The target is an archaeal type II toxin-antitoxin system toxin of the RelE/ParE family.

Target sequence (residues unprefixed): MYQVELTKLAKQFLKKLSQQNAELILKKVHTLRDNPFPKLKKLKGSKLWRLRIANYRAVIDVIISGKKIRVLRIGHRKNIY

Starting antibody Fv (heavy chain H:, light chain L:, each numbered sequentially): VH: QVQLQESGPGLVKPSETLSLTCTVSGFSVSEYFLHWVRQAPGKGLEWLGVIREDYGTYYNTPFTSRLTISVDTSKNQFSLKLSSVTAADTAVYYCARSENGALDHWGQGTLVTVSS VL: EIVLTQSPDFQSVTPKEKVTITCRASQSVGTLLHWYQQKPDQSPKLLIKHASTLHSGIPSRFSGSGSGTDFTLTINSLEAEDAATYYCQQSQSSPWTFGQGTKLEIK

The predicted pose of the binder on its target:
């Protein structure tokens, strides 16, 4: 299983949300632990991936050698670009 | 089966720190929002705060300066520390888990009395 | 902070009667309103979640309704074991808050 880690920036975004919306995002992120790649789309011109969560997006780095999923930032779909 | 159990000293002197631990089984403390709720004798329920490791904490306004909630994932426990206690902090303290906003599992509660 | 006001504070009720308890929120909580039962010397027990969804293992004589600011817990055909204090709780915004409680006693 992959281990999920959130950066300080990702956690700061979650703290701005209601507990219910933060729970929605965290549940979706944790679904990546078994097999991340089918749920992710590669960001253009980057080694990074995007996860869609309702109106939110997460930017993700998958570290295969350490079996780590790092959530680098989370934002509203309109603001993540 | 999901269980939560509070533990800690039942008597605390005024001005000292109240310290409680909730030990959980049947789920990981890292996967749910975890809460402390208290009830003064003969009174209603008072929400103290919440923790989830990958979210952080939120403390009820009267407690922001005195309350610390923390998690120990290795022991599958989370804890409460309330500093500078007075007789007004005498209560039964509950730990609880929530899902989608509802507190679906509660500990048995532990009475903490603040007295000289 | 969202204040929840329950009515009545206390009710003495005959078995098999219908009981209605209300909870009014100071601001809209949508359907994020939950009901708990607490018997003497016990921890609270979840009855109804999200205004109207019966929690697993709760008898069907309990029901909930409402949205926004006005909510109702109904007990159809009260049983002796239903003597308890009932609380509403909102999860729309932090801090989470409880109503002051409604104590039901059996005549």
């Amino acid at each position: 299983m992959y281990q999920v880690e959130l950066t300080k920036l990702a956690k700061q975004f979650l703290k701005k949300l209601s507990q219910q919306n933060a729970e929605l995002i965290l549940k979706k992120v944790h679904t990546l632990r078994d097999n991340p790649f089918p749920k992710l789309k590669k960001l253009k011109g980057s080694k990074l991936w995007r996860l869609r969560i309702a109106n939110y997006r997460a930017v993700i780095d998958v570290i295969i050698s350490g079996k780590k999923i790092r959530v680098l930032r989370i934002g509203h779909r309109k603001n993540i670009y | 089966q999901v269980q939560l159990q509070e533990s800690g000293p039942g008597l605390v002197k005024p001005s000292e720190t109240l310290s409680l631990t909730c030990t959980v089984s049947g789920f990981s403390v890292s996967e749910y929002f975890l809460h402390w709720v208290r009830q003064a004798p003969g009174k209603g329920l008072e929400w103290l705060g919440v923790i989830r490791e990958d979210y952080g904490t939120y403390y009820n306004t009267p407690f922001t300066s005195r309350l610390t909630i923390s998690v120990d994932t290795s022991k599958n426990q989370f804890s409460l520390k309330l500093s500078s206690v007075t007789a007004a902090d005498t209560a039964v303290y509950y730990c609880a888990r929530s899902e989608n906003g509802a507190l679906d599992h509660w500990g048995q509660g532990t009475l903490v009395t603040v007295s000289s | 902070e969202i204040v929840l006001t329950q009515s009545p504070d206390f009710q003495s009720v005959t078995p098999k009667e219908k009981v209605t308890i209300t909870c009014r929120a100071s601001q809209s909580v949508g359907t994020l309103l939950h009901w708990y039962q607490q018997k003497p010397d016990q921890s609270p027990k979840l009855l109804i979640k999200h205004a109207s969804t019966l929690h697993s293992g709760i008898p069907s004589r309990f029901s909930g309704s409402g949205s926004g600011t006005d909510f109702t817990l109904t007990i159809n055909s009260l049983e002796a074991e239903d003597a308890a204090t009932y609380y509403c709780q909102q999860s729309q915004s932090s801090p989470w808050t409880f109503g002051q409680g409604t104590k039901l006693e059996i005549k």

All structures and effects on binding here are computed predictions, not measurements.

## Candidate 1

The model says H:F33N with H:G56D greatly weakens the interface. In CDR-H1, H:F33 rests against Q19 and E23, while H:G56 in CDR-H2 grazes K15. The variant has no reliable pose. Lost aromatic packing is a plausible cause, though the edits are not separated.

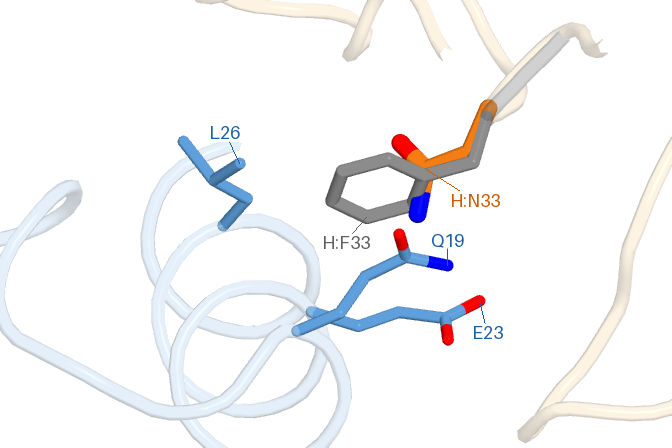
H:F33N overlaid on the earlier pose near Q19, E23 and L26, with the old side chain gray, the new one orange and target residues blue. In every panel, a dashed line is a polar contact in that particular model; the description keeps to bonds found in a majority of the models.

## Candidate 2

Against the target, H:F33W is predicted to perform far worse than the working design. Tryptophan is still aromatic, yet the model cannot place the variant confidently. The space beside Q19 and E23 may be too tight for a larger ring.

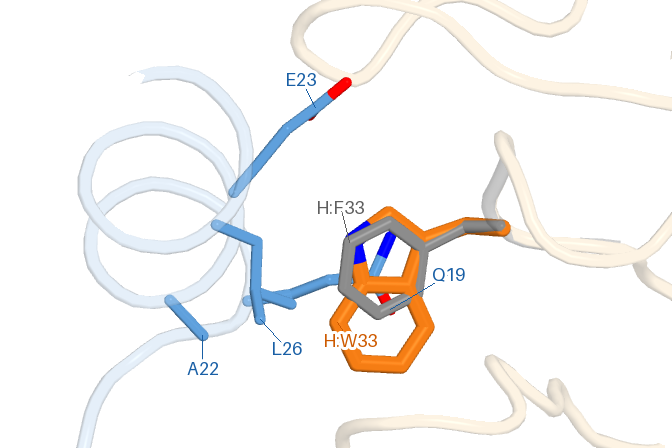
H:F33W overlaid on the earlier pose near Q19, A22, E23 and L26.

## Candidate 3

The predicted affinity of H:D54L with H:Y55T comes out far behind the working design. In CDR-H2, H:D54 meets L26 and hydrogen-bonds to H30, while H:Y55 covers L14 and A22. No dependable pose emerges. Threonine may be too short to cover that nonpolar patch.

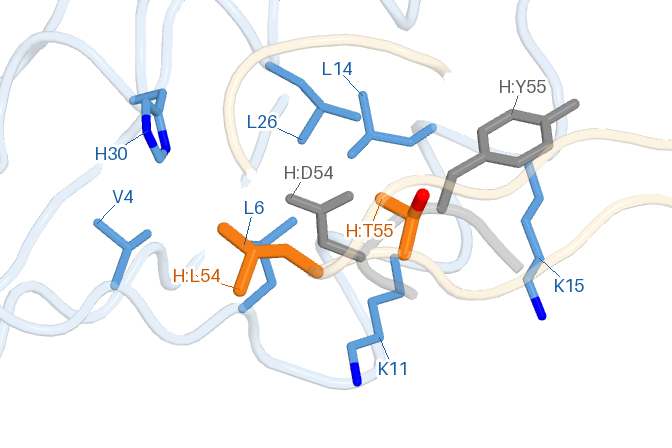
H:D54L and H:Y55T near L6, L14, L26 and H30.

## Candidate 4

For H:F33K with H:R52Y, the computed call is much worse. The edits replace both the ring over Q19 and E23 and the CDR-H2 arginine lying against L26. Either loss could matter, and the new pose is too uncertain to tell.

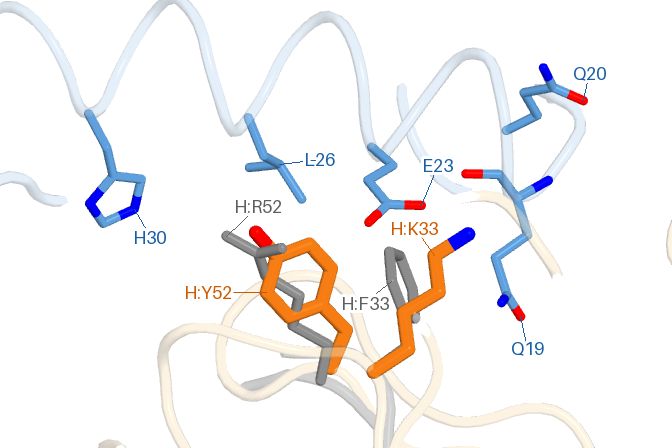
H:F33K and H:R52Y overlaid on the earlier pose near Q19, E23 and L26.

## Candidate 5

H:H35Y with H:Y55R likely makes a much looser binder, by prediction. H:H35 in CDR-H1 only brushes Q19, and the variant finds no settled pose. Tyrosine may crowd that spot, while arginine may be a poor match for nonpolar L14 and A22.

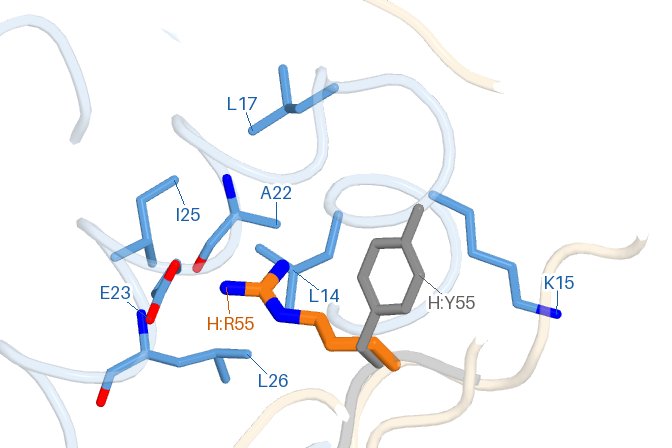
H:Y55R overlaid on the earlier pose near L14, K15 and A22.

## Candidate 6

The model says H:Y55L with H:N100G sharply weakens the interface. In CDR-H3, H:N100 hydrogen-bonds to K27 and, through its backbone, to E23. Glycine has no side chain to offer K27, and leucine lacks the broad face of H:Y55. Without a trustworthy pose, both explanations remain tentative.

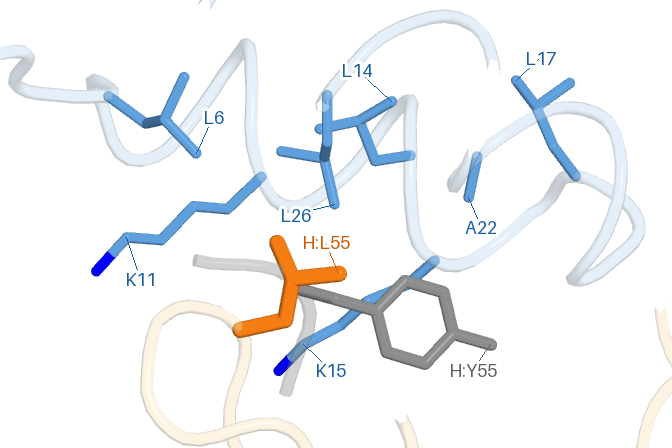
H:Y55L near L14, K15, A22 and L26.

## Candidate 7

Against the target, H:D54Y is predicted to perform better than the working design. Tyrosine gives up the aspartate's bond to H30 but keeps L26, adds packing against L6 and K11, and hydrogen-bonds to the V4 backbone. A large uncharged side chain seems to suit this mostly nonpolar patch between strand and helix. H:D54Y is carried forward.

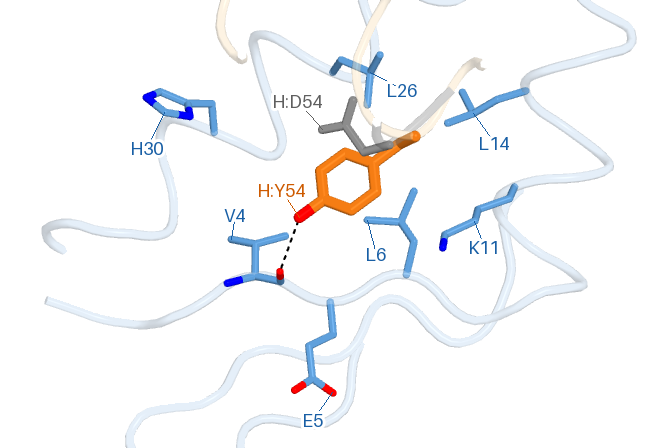
H:D54Y near V4, L6, K11, L26 and H30.

## Candidate 8

The predicted affinity of H:G56Y with L:H50Y falls far behind the working design. H:G56 skims K15, and L:H50 in CDR-L2 skims Q20. The variant cannot be placed reliably. Sparse contact may not mean there is room for tyrosine, and CDR-H2 may need glycine's flexibility.

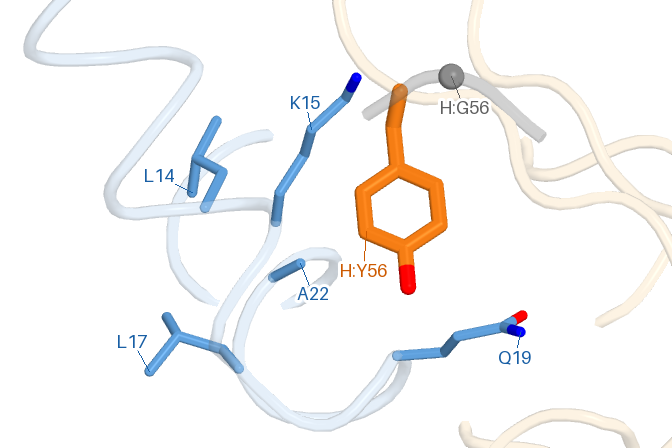
H:G56Y near L14, K15 and Q19.

## Candidate 9

For H:Y55K with H:N100L, the computed call is worse. Lysine keeps the tyrosine's packing with L14, K15 and A22, loses Q19, and hydrogen-bonds to the backbones of L14, K15 and L17. Leucine lies against E23 and retains the backbone bond there, but loses the K27 bond.

Elsewhere, L:W96 gains a bond to Q19 and H:T57 loses its backbone bond to K15. The added hydrogen bonds apparently do not repay the losses.

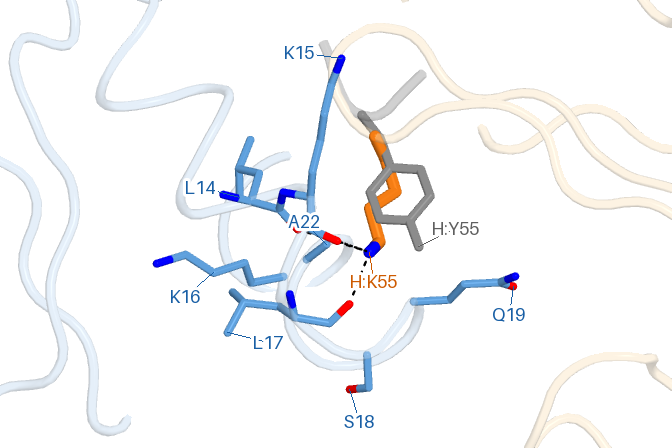
H:Y55K near L14, K15, L17 and A22.

## Candidate 10

H:Y54R with H:G101K is expected to make a far looser binder. The edits remove the ring against L6, K11 and L26 and add a long side chain where CDR-H3 passes Q20 and E23. No convincing pose results. Burying charge or crowding the loop could be responsible.

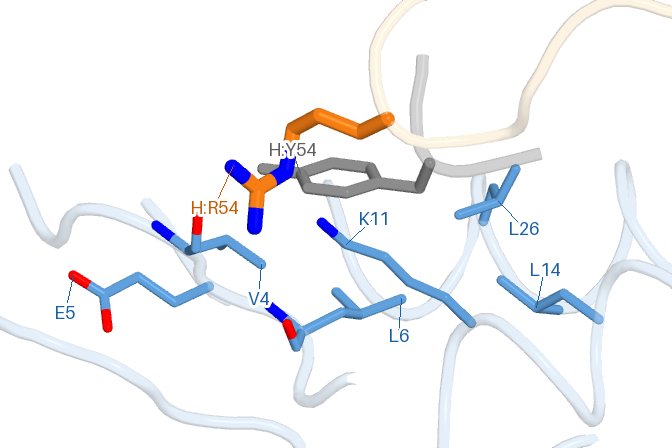
H:Y54R overlaid on the earlier pose near V4, L6, K11 and L26.

## Candidate 11

The model says H:S98F with L:W96L strengthens the interface. In CDR-H3, a serine that hardly reaches E23 becomes a ring lying against Q19 and Q20. In CDR-L3, leucine keeps the tryptophan's contact with Q19. H:H35 gains a hydrogen bond to Q19, while H:N100 loses its backbone bond to E23.

Redistributing bulk may enclose Q19 more snugly, though neither edit is tested alone. Both are carried forward.

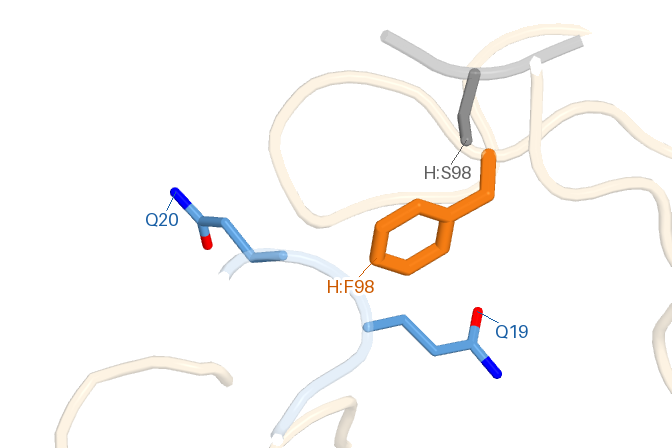
H:S98F near Q19 and Q20.

## Candidate 12

Against the target, H:Y54A is predicted to perform worse than the working design. The tyrosine now sits against V4, L6, L26 and H30 and hydrogen-bonds to H30, whereas alanine only grazes L6, K11 and L26.

Also lost are H:F33 packing with Q19, the H:R52 salt bridge to E23 and the H:Y55 backbone bond to K15. Bulk here appears to steady neighbouring contacts.

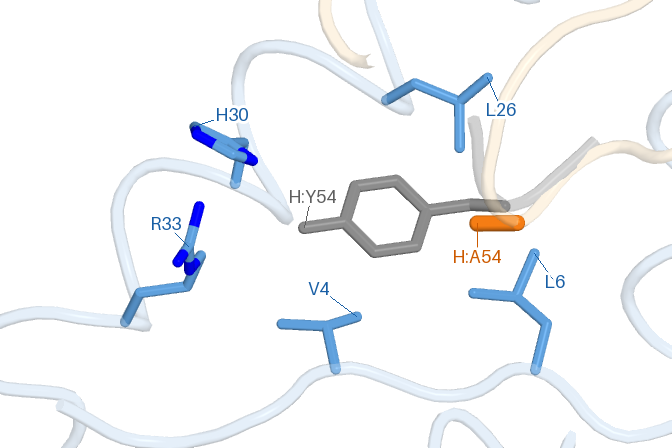
H:Y54A near V4, L6, L26 and H30.

## Candidate 13

The predicted affinity of H:Y55W with H:F98L comes out behind the working design. Tryptophan keeps the L14 and K15 contacts and adds L26. Leucine holds Q19 but loses Q20, and the H:R52 salt bridge to E23 disappears. These losses may outweigh the added packing, but neither edit can be singled out.

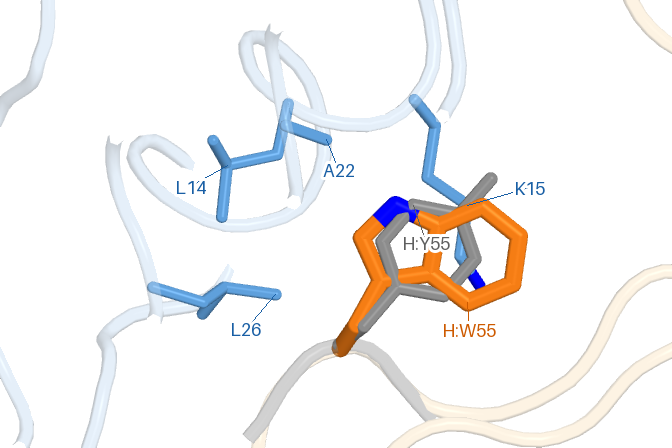
H:Y55W near L14, K15, A22 and L26.

## Candidate 14

For H:Y32A with H:G101M, the computed call is much worse. H:Y32 in CDR-H1 brushes E23, while alanine makes no steady contact. Methionine presses against Q20, which glycine scarcely reached.

H:Y54 trades its H30 bond for one to the V4 backbone, and H:Y55 loses its backbone bond to K15. H:E99 gains a salt bridge to K27 but approaches the like-charged E23. The scattered changes suggest an unfavorable shift in how the binder sits.

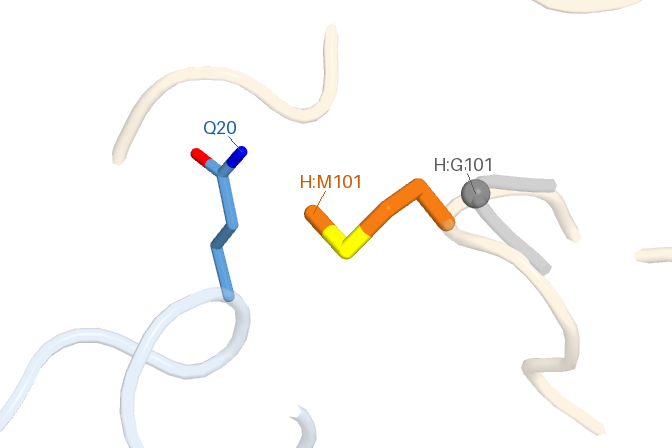
H:G101M near Q20, with the old binder overlaid on the new pose.

## Candidate 15

H:E53H with L:S94N is expected to make a tighter binder. In CDR-L3, serine only grazes Q19, whereas asparagine hydrogen-bonds to both Q19 and the K15 backbone. In CDR-H2, glutamate skims L26 and H30, and histidine skims only L26. H:Y55 also gains packing against L26.

The amide's longer reach offers a plausible explanation, but the edits are not isolated. Both are carried forward.

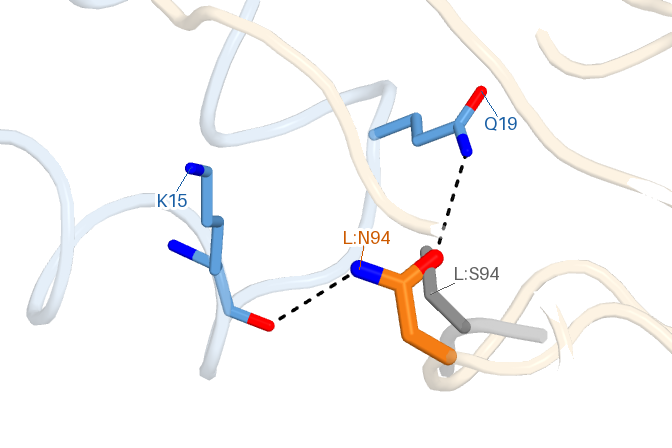
L:S94N near K15 and Q19.

## Candidate 16

The model says H:Y54L leaves the interface about as strong as before. Leucine keeps the packing against V4, L6 and L26 but gives up H30, including the hydrogen bond. Together with the alanine result, this suggests that nonpolar bulk matters more here than the hydroxyl. The working design keeps H:Y54.

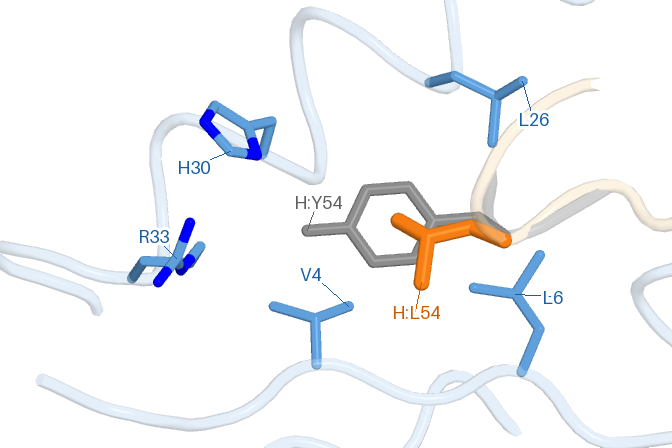
H:Y54L near V4, L6, L26 and H30.

## Resulting design

The best design is candidate 15, which carries H:E53H, H:D54Y, H:S98F, L:S94N and L:W96L. It is predicted to bind far better than the start, with a confidently modelled interface.

Final sequence: VH: QVQLQESGPGLVKPSETLSLTCTVSGFSVSEYFLHWVRQAPGKGLEWLGVIRHYYGTYYNTPFTSRLTISVDTSKNQFSLKLSSVTAADTAVYYCARFENGALDHWGQGTLVTVSS VL: EIVLTQSPDFQSVTPKEKVTITCRASQSVGTLLHWYQQKPDQSPKLLIKHASTLHSGIPSRFSGSGSGTDFTLTINSLEAEDAATYYCQQSQSNPLTFGQGTKLEIK

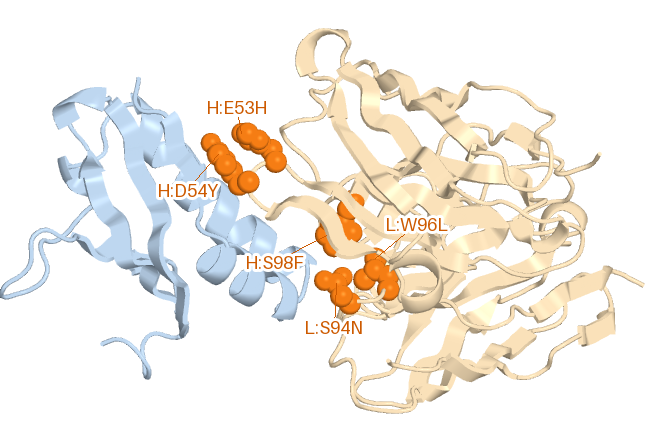
The whole final complex, with the target pale blue, the binder pale orange and side chains that differ from the start as orange spheres.

## What the predictions favor

The predictions favor a large, mostly nonpolar side chain at H:54 to cover V4, L6 and L26. Tyrosine and leucine do about equally well, while alanine and aspartate trail tyrosine. Nearby, H:Y55 covers L14, K15, A22 and L26, H:R52 pairs with E23, and H:T57 and H:Y58 hold K15.

Around Q19, they favor phenylalanine packing from H:F33 and H:F98, the latter introduced alongside L:L96, with hydrogen bonds from H:H35 and L:N94.

They disfavor tryptophan at H:33. Every candidate that otherwise replaces H:F33 or H:Y55, or adds a side chain at H:G56 or H:G101, also fares worse, although that evidence comes from paired edits. Extra hydrogen bonds or salt bridges do not ensure a predicted gain when existing contacts are lost.